Client: A methionine on one of the target's loops lies against both helices of my minibinder. The target is a histidine phosphatase family protein from Nocardiaceae.

Target sequence: MRIRSIRLSLAVMATAVAATAATTGVVSADTGSGSSGGSSGSSAGIGAGEMVITLVRHAESTGNTSGLIDTKVPGPDLTARGRTQADNLAVQLADKKFDCAFASTMVRTEQTAAPTVAKKDLSLNIQAGFREIEAGQYEGTPESQAMSGYLQAPIKWLSGDLSARIPGSIDGNEFDGRVDQALLDVQRRGCANPVIFSHGGTIMFWSMMNADNADKSKLGTDPMRNGGRVVLKGSPQKGWTITEWVGHPDIG

Starting binder: MSKKEKEILELAFSIARGMFDSIADRLANGDSDYEGKYGNGDDAREYLREALSSILEYLKKLRKKKK

Predicted structure:
Amino acid sequence: MRIRSIRLSLAVMATAVAATAATTGVVSADTGSGSSGGSSGSSAGIGAGEMVITLVRHAESTGNTSGLIDTKVPGPDLTARGRTQADNLAVQLADKKFDCAFASTMVRTEQTAAPTVAKKDLSLNIQAGFREIEAGQYEGTPESQAMSGYLQAPIKWLSGDLSARIPGSIDGNEFDGRVDQALLDVQRRGCANPVIFSHGGTIMFWSMMNADNADKSKLGTDPMRNGGRVVLKGSPQKGWTITEWVGHPDIG
Amino acid sequence: MSKKEKEILELAFSIARGMFDSIADRLANGDSDYEGKYGNGDDAREYLREALSSILEYLKKLRKKKK
């Protein structure tokens, strides 16, 4: 058994435990007799229940420029630079095909999504599960101090200790489970190729916890900047593979 | 140091490097809207000192927990 396979199995088990109530209504489609043709949508080439998800970090916000950790809902707005970044991001995504669009409950993700969903004539859906990792006791503290505070538990989640808790906030099981549940809800809506506007911590940590090909060195060599994105292929049932990682999107 | 402690340390250094590179990029790009505590060269040095101190504090916690 490869170490990667063992790590993936542990992540799936932790997800299943955290999402117990969510899985009671889930029927894995072994009954899909895909004889009904005629679909020529943007999801061509993807099997039933299979997804290609594009996770996008929001553009620059006043929380980012403050240098303080801000994980409150609805949170700060985009800066003027952040609004320009959102426009440029929509240009970069113009050739991508999406069948659904989502944002978190934090306003900066909606503002980042607005130019893209307008260009693609998509409705924007709000999903709380895509919000940033709540900072708890570390809310409003300097970002420069995150290594001795806010990020201690998330780093332990990456090493397999999902019971590590951010004081006053969530542990790795709760974090992993809510993102997994949000993606299950996306799948249940029939979305095969969604674009999802979310947050740096959520995108990086969830991807590294859940992709069977995760390369954790990316957190240092190509971390998720504003407008950065990760593309994953798979499903909530079968697990995920990272197919694209863009930490430095060059959007101004 | 155990394998798990080494993995956590390597992750912490990797993440700290990414944080530093993000600030360096903002300063290099002349980000006039950056209103954070560390908006210029002297502020960037102080951010680095705090980040490095944070990493060292984490390492000390890991070594104490092992013993």
């Amino acid at each position: 058994m490869r170490i990667r396979s063992i790590r993936l199995s542990l992540a799936v088990m932790a997800t299943a435990v955290a999402a117990t109530a969510a899985t009671t209504g889930v029927v894995s489609a072994d009954t899909g007799s895909g004889s009904s043709g005629g679909s020529s949508g943007s999801s061509a080439g993807i099997g039933a229940g299979e997804m290609v998800i594009t996770l996008v970090r929001h553009a620059e916000s006043t929380g980012n420029t403050s240098g303080l950790i801000d994980t409150k809902v609805p949170g700060p707005d985009l800066t003027a630079r952040g609004r320009t970044q959102a426009d440029n991001l929509a240009v970069q995504l113009a050739d991508k095909k999406f069948d659904c669009a989502f944002a978190s409950t934090m306003v900066r993700t909606e503002q980042t999504a607005a130019p893209t969903v307008a260009k693609k004539d998509l409705s924007l859906n709000i999903q709380a599960g895509f919000r940033e990792i709540e900072a708890g006791q570390y809310e409003g503290t300097p970002e420069s101090q995150a290594m001795s505070g806010y990020l201690q538990a998330p780093i332990k989640w990456l090493s397999g200790d999902l019971s590590a808790r951010i004081p006053g906030s969530i542990d790795g099981n709760e974090f992993d489970g809510r993102v997994d549940q949000a993606l299950l809800d996306v799948q249940r809506r029939g979305c095969a190729n969604p674009v999802i506007f979310s947050h740096g911590g959520t995108i990086m940590f969830w991807s590294m916890m859940n992709a069977d090909n995760a390369d954790k060195s990316k957190l240092g060599t190509d971390p998720m900047r504003n407008g950065g994105r990760v593309v994953l292929k798979g499903s909530p049932q079968k697990g995920w593979t990272i197919t694209e990682w863009v930490g430095h999107p060059d959007i101004g | 140091m155990s394998k798990k402690e080494k993995e956590i340390l390597e992750l912490a250094f990797s993440i700290a490097r990414g944080m530093f590179d993000s600030i360096a990029d903002r300063l290099a790009n002349g980000d006039s809207d950056y209103e954070g505590k560390y908006g210029n060269g002297d502020d960037a040095r102080e951010y680095l000192r705090e980040a490095l101190s944070s990493i060292l504090e984490y390492l000390k916690k890991l070594r104490k927990k092992k013993k």

Consultant: That is target M147, touched by binder I15, A16, M19, S54 and I55. Every structure and effect here is computed, and none is confirmed by experiment. Each mutant is compared with the incumbent, the best design so far.

Client: What does R17E do in the binder's first helix?

Consultant: It is predicted to be neutral, so the starting design stays. The arginine only grazes target G220 and T221, while the glutamate rests against G220. Binder D21 gains a salt bridge to target R225 as binder D31 loses one to target R81, perhaps an even trade.

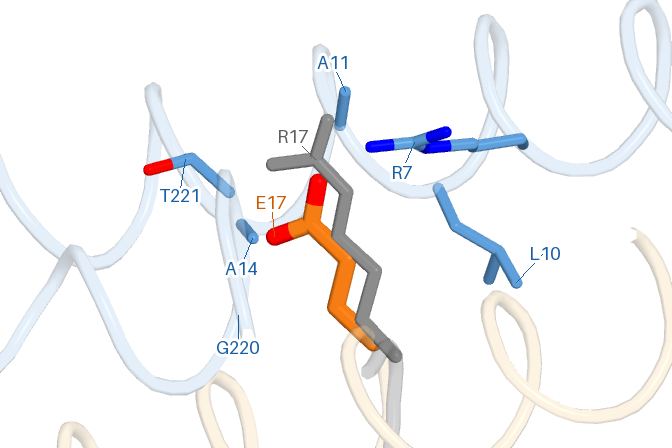
R17E near target G220 and T221, with the old side chain gray, the new one orange and target residues blue. Here and below, any dashes link polar atoms that lie close in one sampled model; some don't hold up in repeat predictions, and the text doesn't count them.

Client: And I15K+A16F+M19L+Y38R?

Consultant: The calculation disfavors it and cannot place the binder reliably. In the incumbent, I15 nestles among target M147, I155, F205 and L219. A charged lysine plausibly suits that greasy patch poorly, though the other substitutions also alter contact residues.

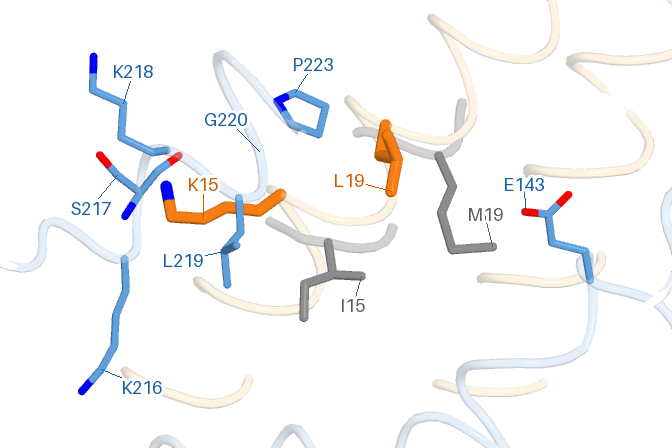
I15K and M19L laid onto the earlier pose, near target E143 and L219.

Client: What about R26G?

Consultant: Predicted binding is about the same, and the incumbent stays. Glycine gives up the arginine's hydrogen bond to the target N64 backbone, and the binder shifts. That bond seems dispensable in this design.

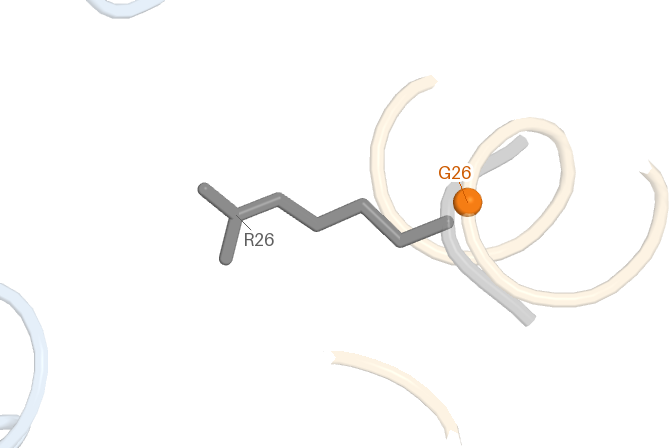
R26G, with no target residue near enough to draw.

Client: How does D33Q+K37H+Y47S+E50Y fare?

Consultant: It is predicted to be deleterious, with no dependable pose. Binder D33 and K37 hardly reach the target, whereas Y47 and E50 on the second helix lie against target S144, E50 hydrogen bonding to it. Disturbing that pair may be the cost.

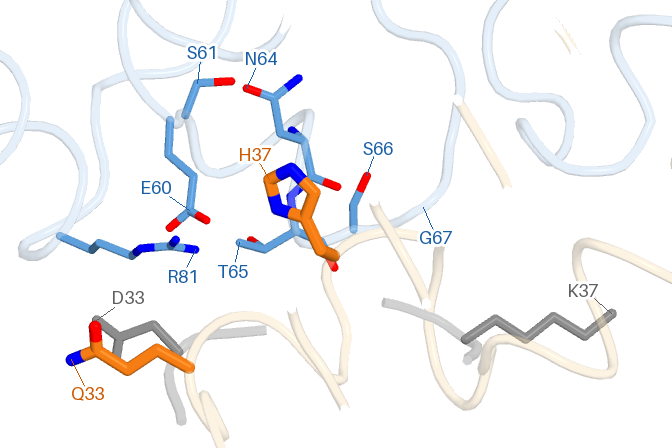
K37H and D33Q laid onto the earlier pose, near target T65, S66 and R81.

Client: And S14L+K37R+Y47F+Y58F?

Consultant: Predicted binding is stronger, making this the incumbent. Leucine trades the serine's hydrogen bond to the target G220 backbone for packing on S217 and G220. Binder F58 keeps target Q152 and adds I155, F47 stays on target S144, and R37 remains peripheral. Added nonpolar contact may explain the gain, but no substitution is isolated.

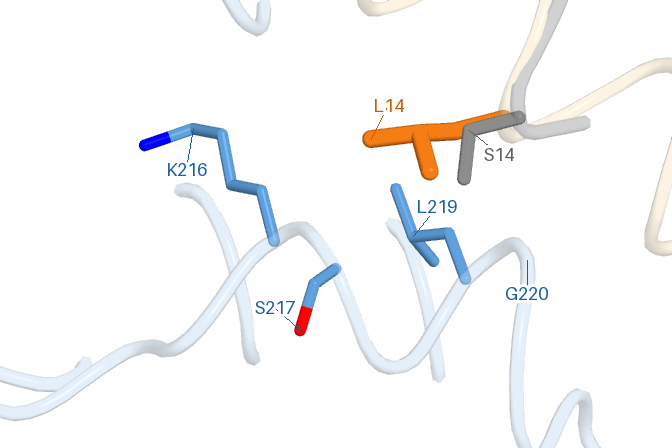
S14L beside target K216, S217, L219 and G220.

Client: What of S32P, in the binder's loop?

Consultant: The calculation favors it, and it is carried forward. Neither residue holds a target contact, but binder R37 gains a backbone hydrogen bond with target T65, and binder L11 reaches target I155. Proline restricts the backbone, so it may help by setting the loop's shape.

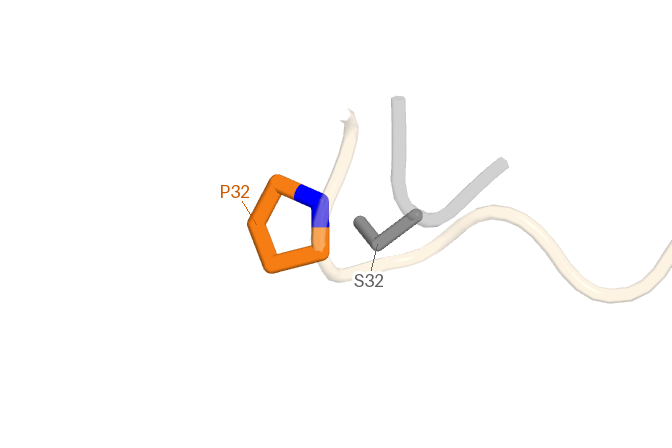
S32P, with no target residue within drawing range.

Client: And F13L+R49E+K65E?

Consultant: This mutant is predicted to be beneficial and takes over. Near the binder's C-terminus, E65 forms a salt bridge with target K156, where lysine offered a like charge. Binder L13 picks up target V17, and E49 makes no lasting contact. Charge matching is a plausible contributor.

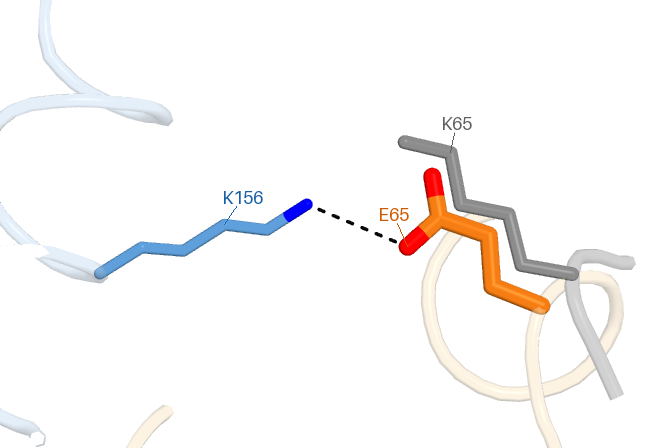
K65E next to target K156.

Client: How about A16E+Y38D+R45V?

Consultant: Predicted binding is much weaker. Aspartate loses the tyrosine's packing on target G67, the binder shifts, and its R17 lets go of target G220 and T221. Binder E16 puts a charge by nonpolar target M147, which may also hurt. Position 45 stays off the interface.

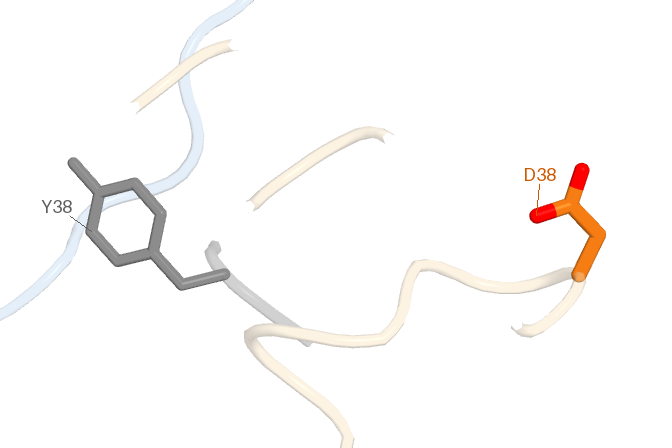
Y38D, with no target residue close enough to show.

Client: And A12I+R26L+L62Q+E65W?

Consultant: It is strongly disfavored by the calculation. Binder I12 gains packing on target M147 and I155, but W65 loses the bridge to target K156, L26 loses the hydrogen bond to target N64, and the pose moves. Binder Q62 remains marginal. Since removing R26 was tolerated earlier, the lost bridge or crowding at 12 seems likelier to matter.

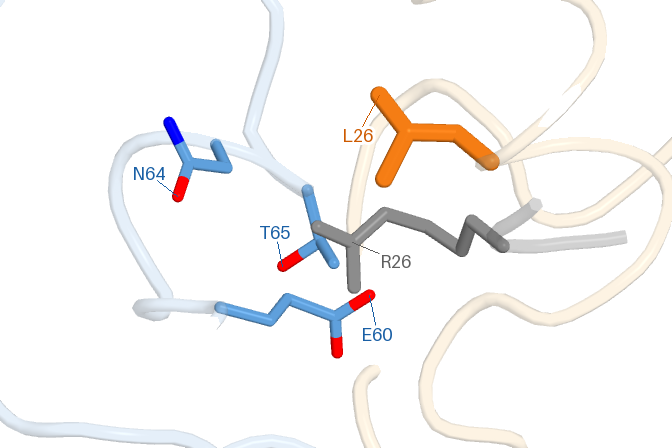
R26L near target E60, N64 and T65.

Client: What does F20Y do alone?

Consultant: The predicted effect is neutral, so it is not kept. Both rings lie on target L10, near that chain's N-terminus, and tyrosine also reaches target R7. The hydroxyl apparently adds little.

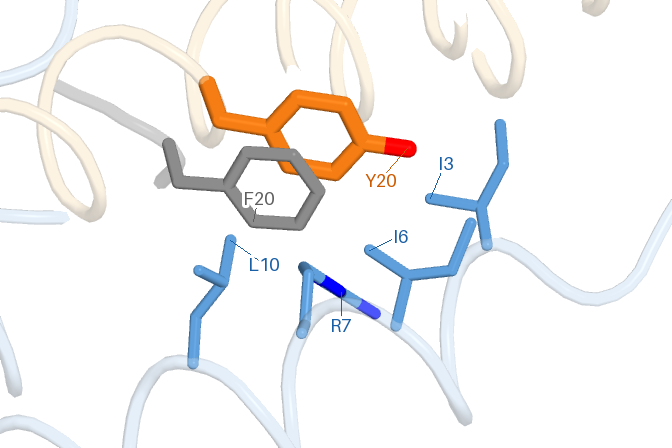
F20Y beside target R7 and L10.

Client: And F20Y+D21N+Y34I+K61E?

Consultant: Here predicted binding weakens. Uncharged N21 loses the aspartate's salt bridge to target R225 and hydrogen bond to H248. Binder I34 loses target T65, and E61 drops the lysine's bond to the target S148 backbone. F20Y was neutral alone, so suspicion falls on the others.

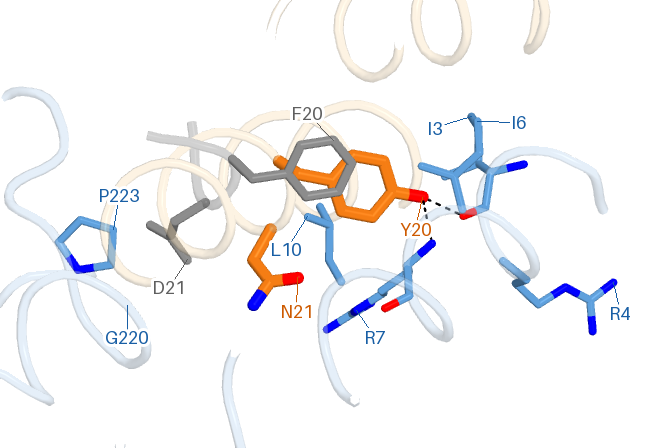
D21N and F20Y near target L10, G220 and P223.

Client: What about K4R+F20Y+A24L+A51L?

Consultant: The calculation favors this mutant, the new incumbent. Where alanine only brushed target S144, binder L51 makes a backbone hydrogen bond with it, so the larger side chain may seat the helix better. Binder R4 loses a bond to the target S159 backbone and nears the like-charged K156, while Y20 and L24 hold no contact. The contacts explain the gain only partly.

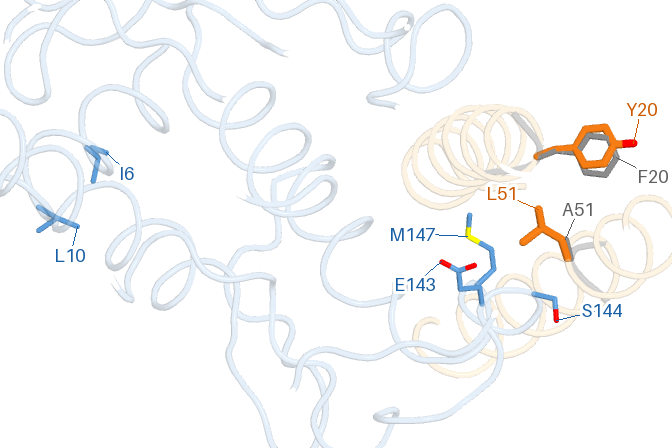
A51L and F20Y with target L10, S144 and M147.

Client: And I55Q+E65R?

Consultant: It is predicted to be highly deleterious. Binder Q55 still touches target M147, but with a polar amide, and R65 forfeits the bridge to target K156. The pose shifts, and binder I15 comes off target M147. Either substitution could be responsible.

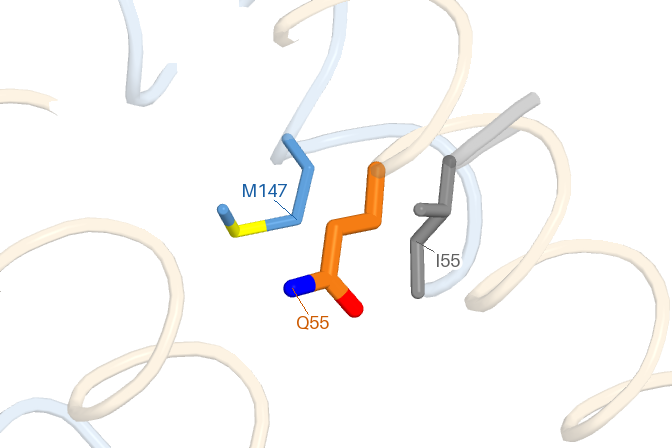
I55Q against target M147.

Client: How does S22I+K61E do?

Consultant: Stronger binding is predicted, and both are carried forward. Serine scarcely reached target R57, whereas isoleucine lies across target P223, M224 and R225, probably filling unused space. Binder E61 exchanges the bond to target S148 for one to Q152. K61E also appeared in a disfavored mutant, so its own worth is unclear.

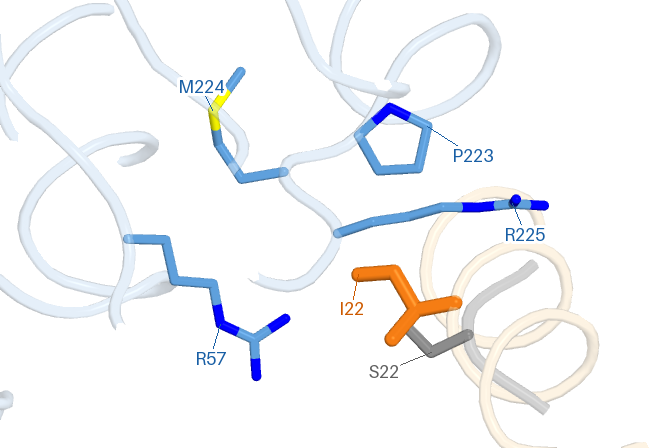
S22I with target R57, P223, M224 and R225.

Client: And L11I+A12D+R26H+E65D?

Consultant: The calculation heavily disfavors it, leaving no trustworthy pose to inspect. In the incumbent, L11 sits on target I155, L158 and S159, with A12 close to target M147 and I155, an unpromising place for a charge. Histidine at 26 and the shorter acid at 65 might also miss the salt bridges to target E143 and K156.

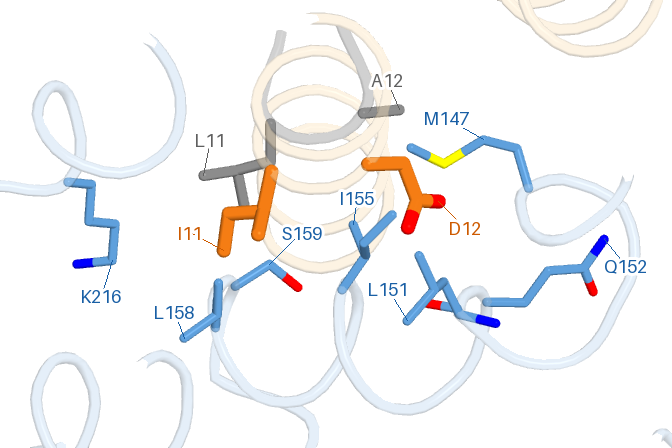
L11I and A12D laid onto the earlier pose, near target M147, I155 and L158.

Client: What about I8T+I15V+E57K?

Consultant: Predicted binding falls sharply. The smaller valine keeps target I155 but loses M147, F205 and L219, suggesting an underfilled pocket. Binder T8 gains a hydrogen bond to target S159, and K57 rests on target S148 as glutamate did, so position 15 is the leading suspect.

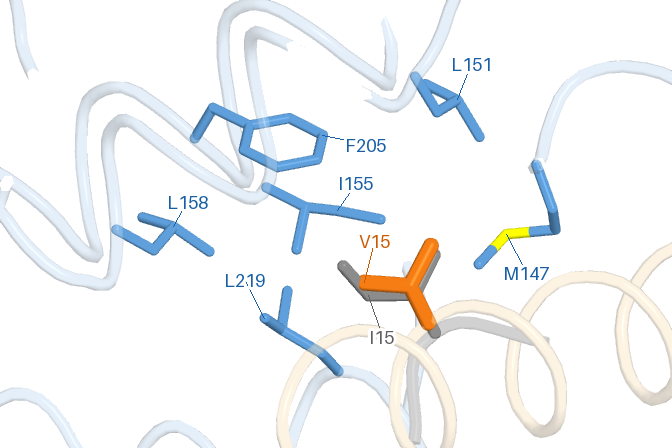
I15V among target M147, I155, F205 and L219.

Client: And L14D+R26M+Y34F+L62S?

Consultant: A large deleterious effect is predicted. Aspartate keeps target L219 and bonds to G220 through its backbone, but loses the leucine's packing on K216 and S217. Binder M26 gives up target N64 and E143, F34 leaves target T65, S62 makes no contact, and the binder shifts. The blame cannot be divided.

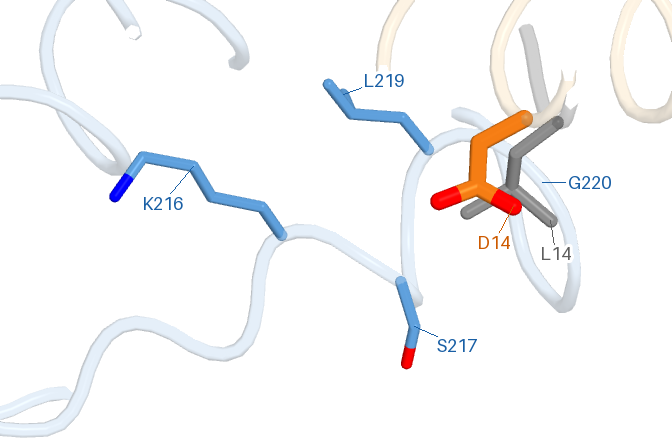
L14D near target K216, S217, L219 and G220.

Client: Which design is best overall?

Consultant: The incumbent reached with S22I+K61E. Its predicted binding is far stronger than the starting design's, and its interface is modelled with confidence.

Final binder: MSKREKEILELALLIARGMYDIILDRLANGDPDYEGRYGNGDDAREFLEELLSSILEFLKELRKEKK

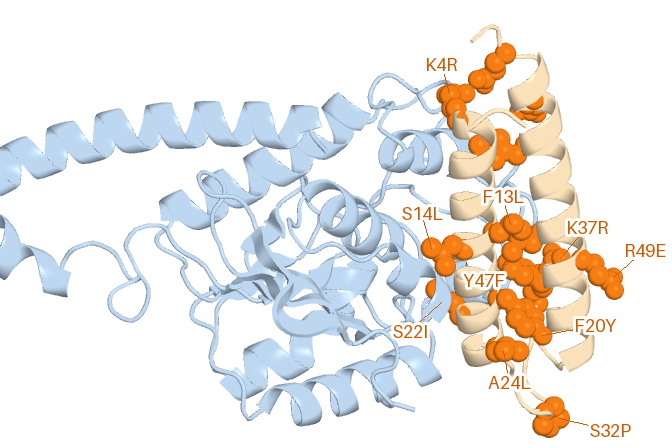
The final complex, target pale blue and binder pale orange, with side chains that differ from the start as orange spheres.

Client: So what does this target want?

Consultant: The predictions favor a nonpolar center, though most of the evidence comes from combined substitutions. Binder I15 fills the patch of target M147, I155, F205 and L219, flanked by leucines at 11 and 14. On the second helix, L51, I55 and F58 cover target M147, while F47 and E50 meet target S144. Binder I22 covers target P223 to R225.

Around the rim, they favor acids at binder 21 and 25 for target R225, and glutamate at 65 for target K156. In the loop, they favor proline at 32 and tyrosines at 34 and 38, by target T65 and G67.

Mutants that shrink binder 15, put charges at 12, 14, 15 or 16, make 55 polar, or replace D21 or E65 are all disfavored, so the predictions argue against those changes.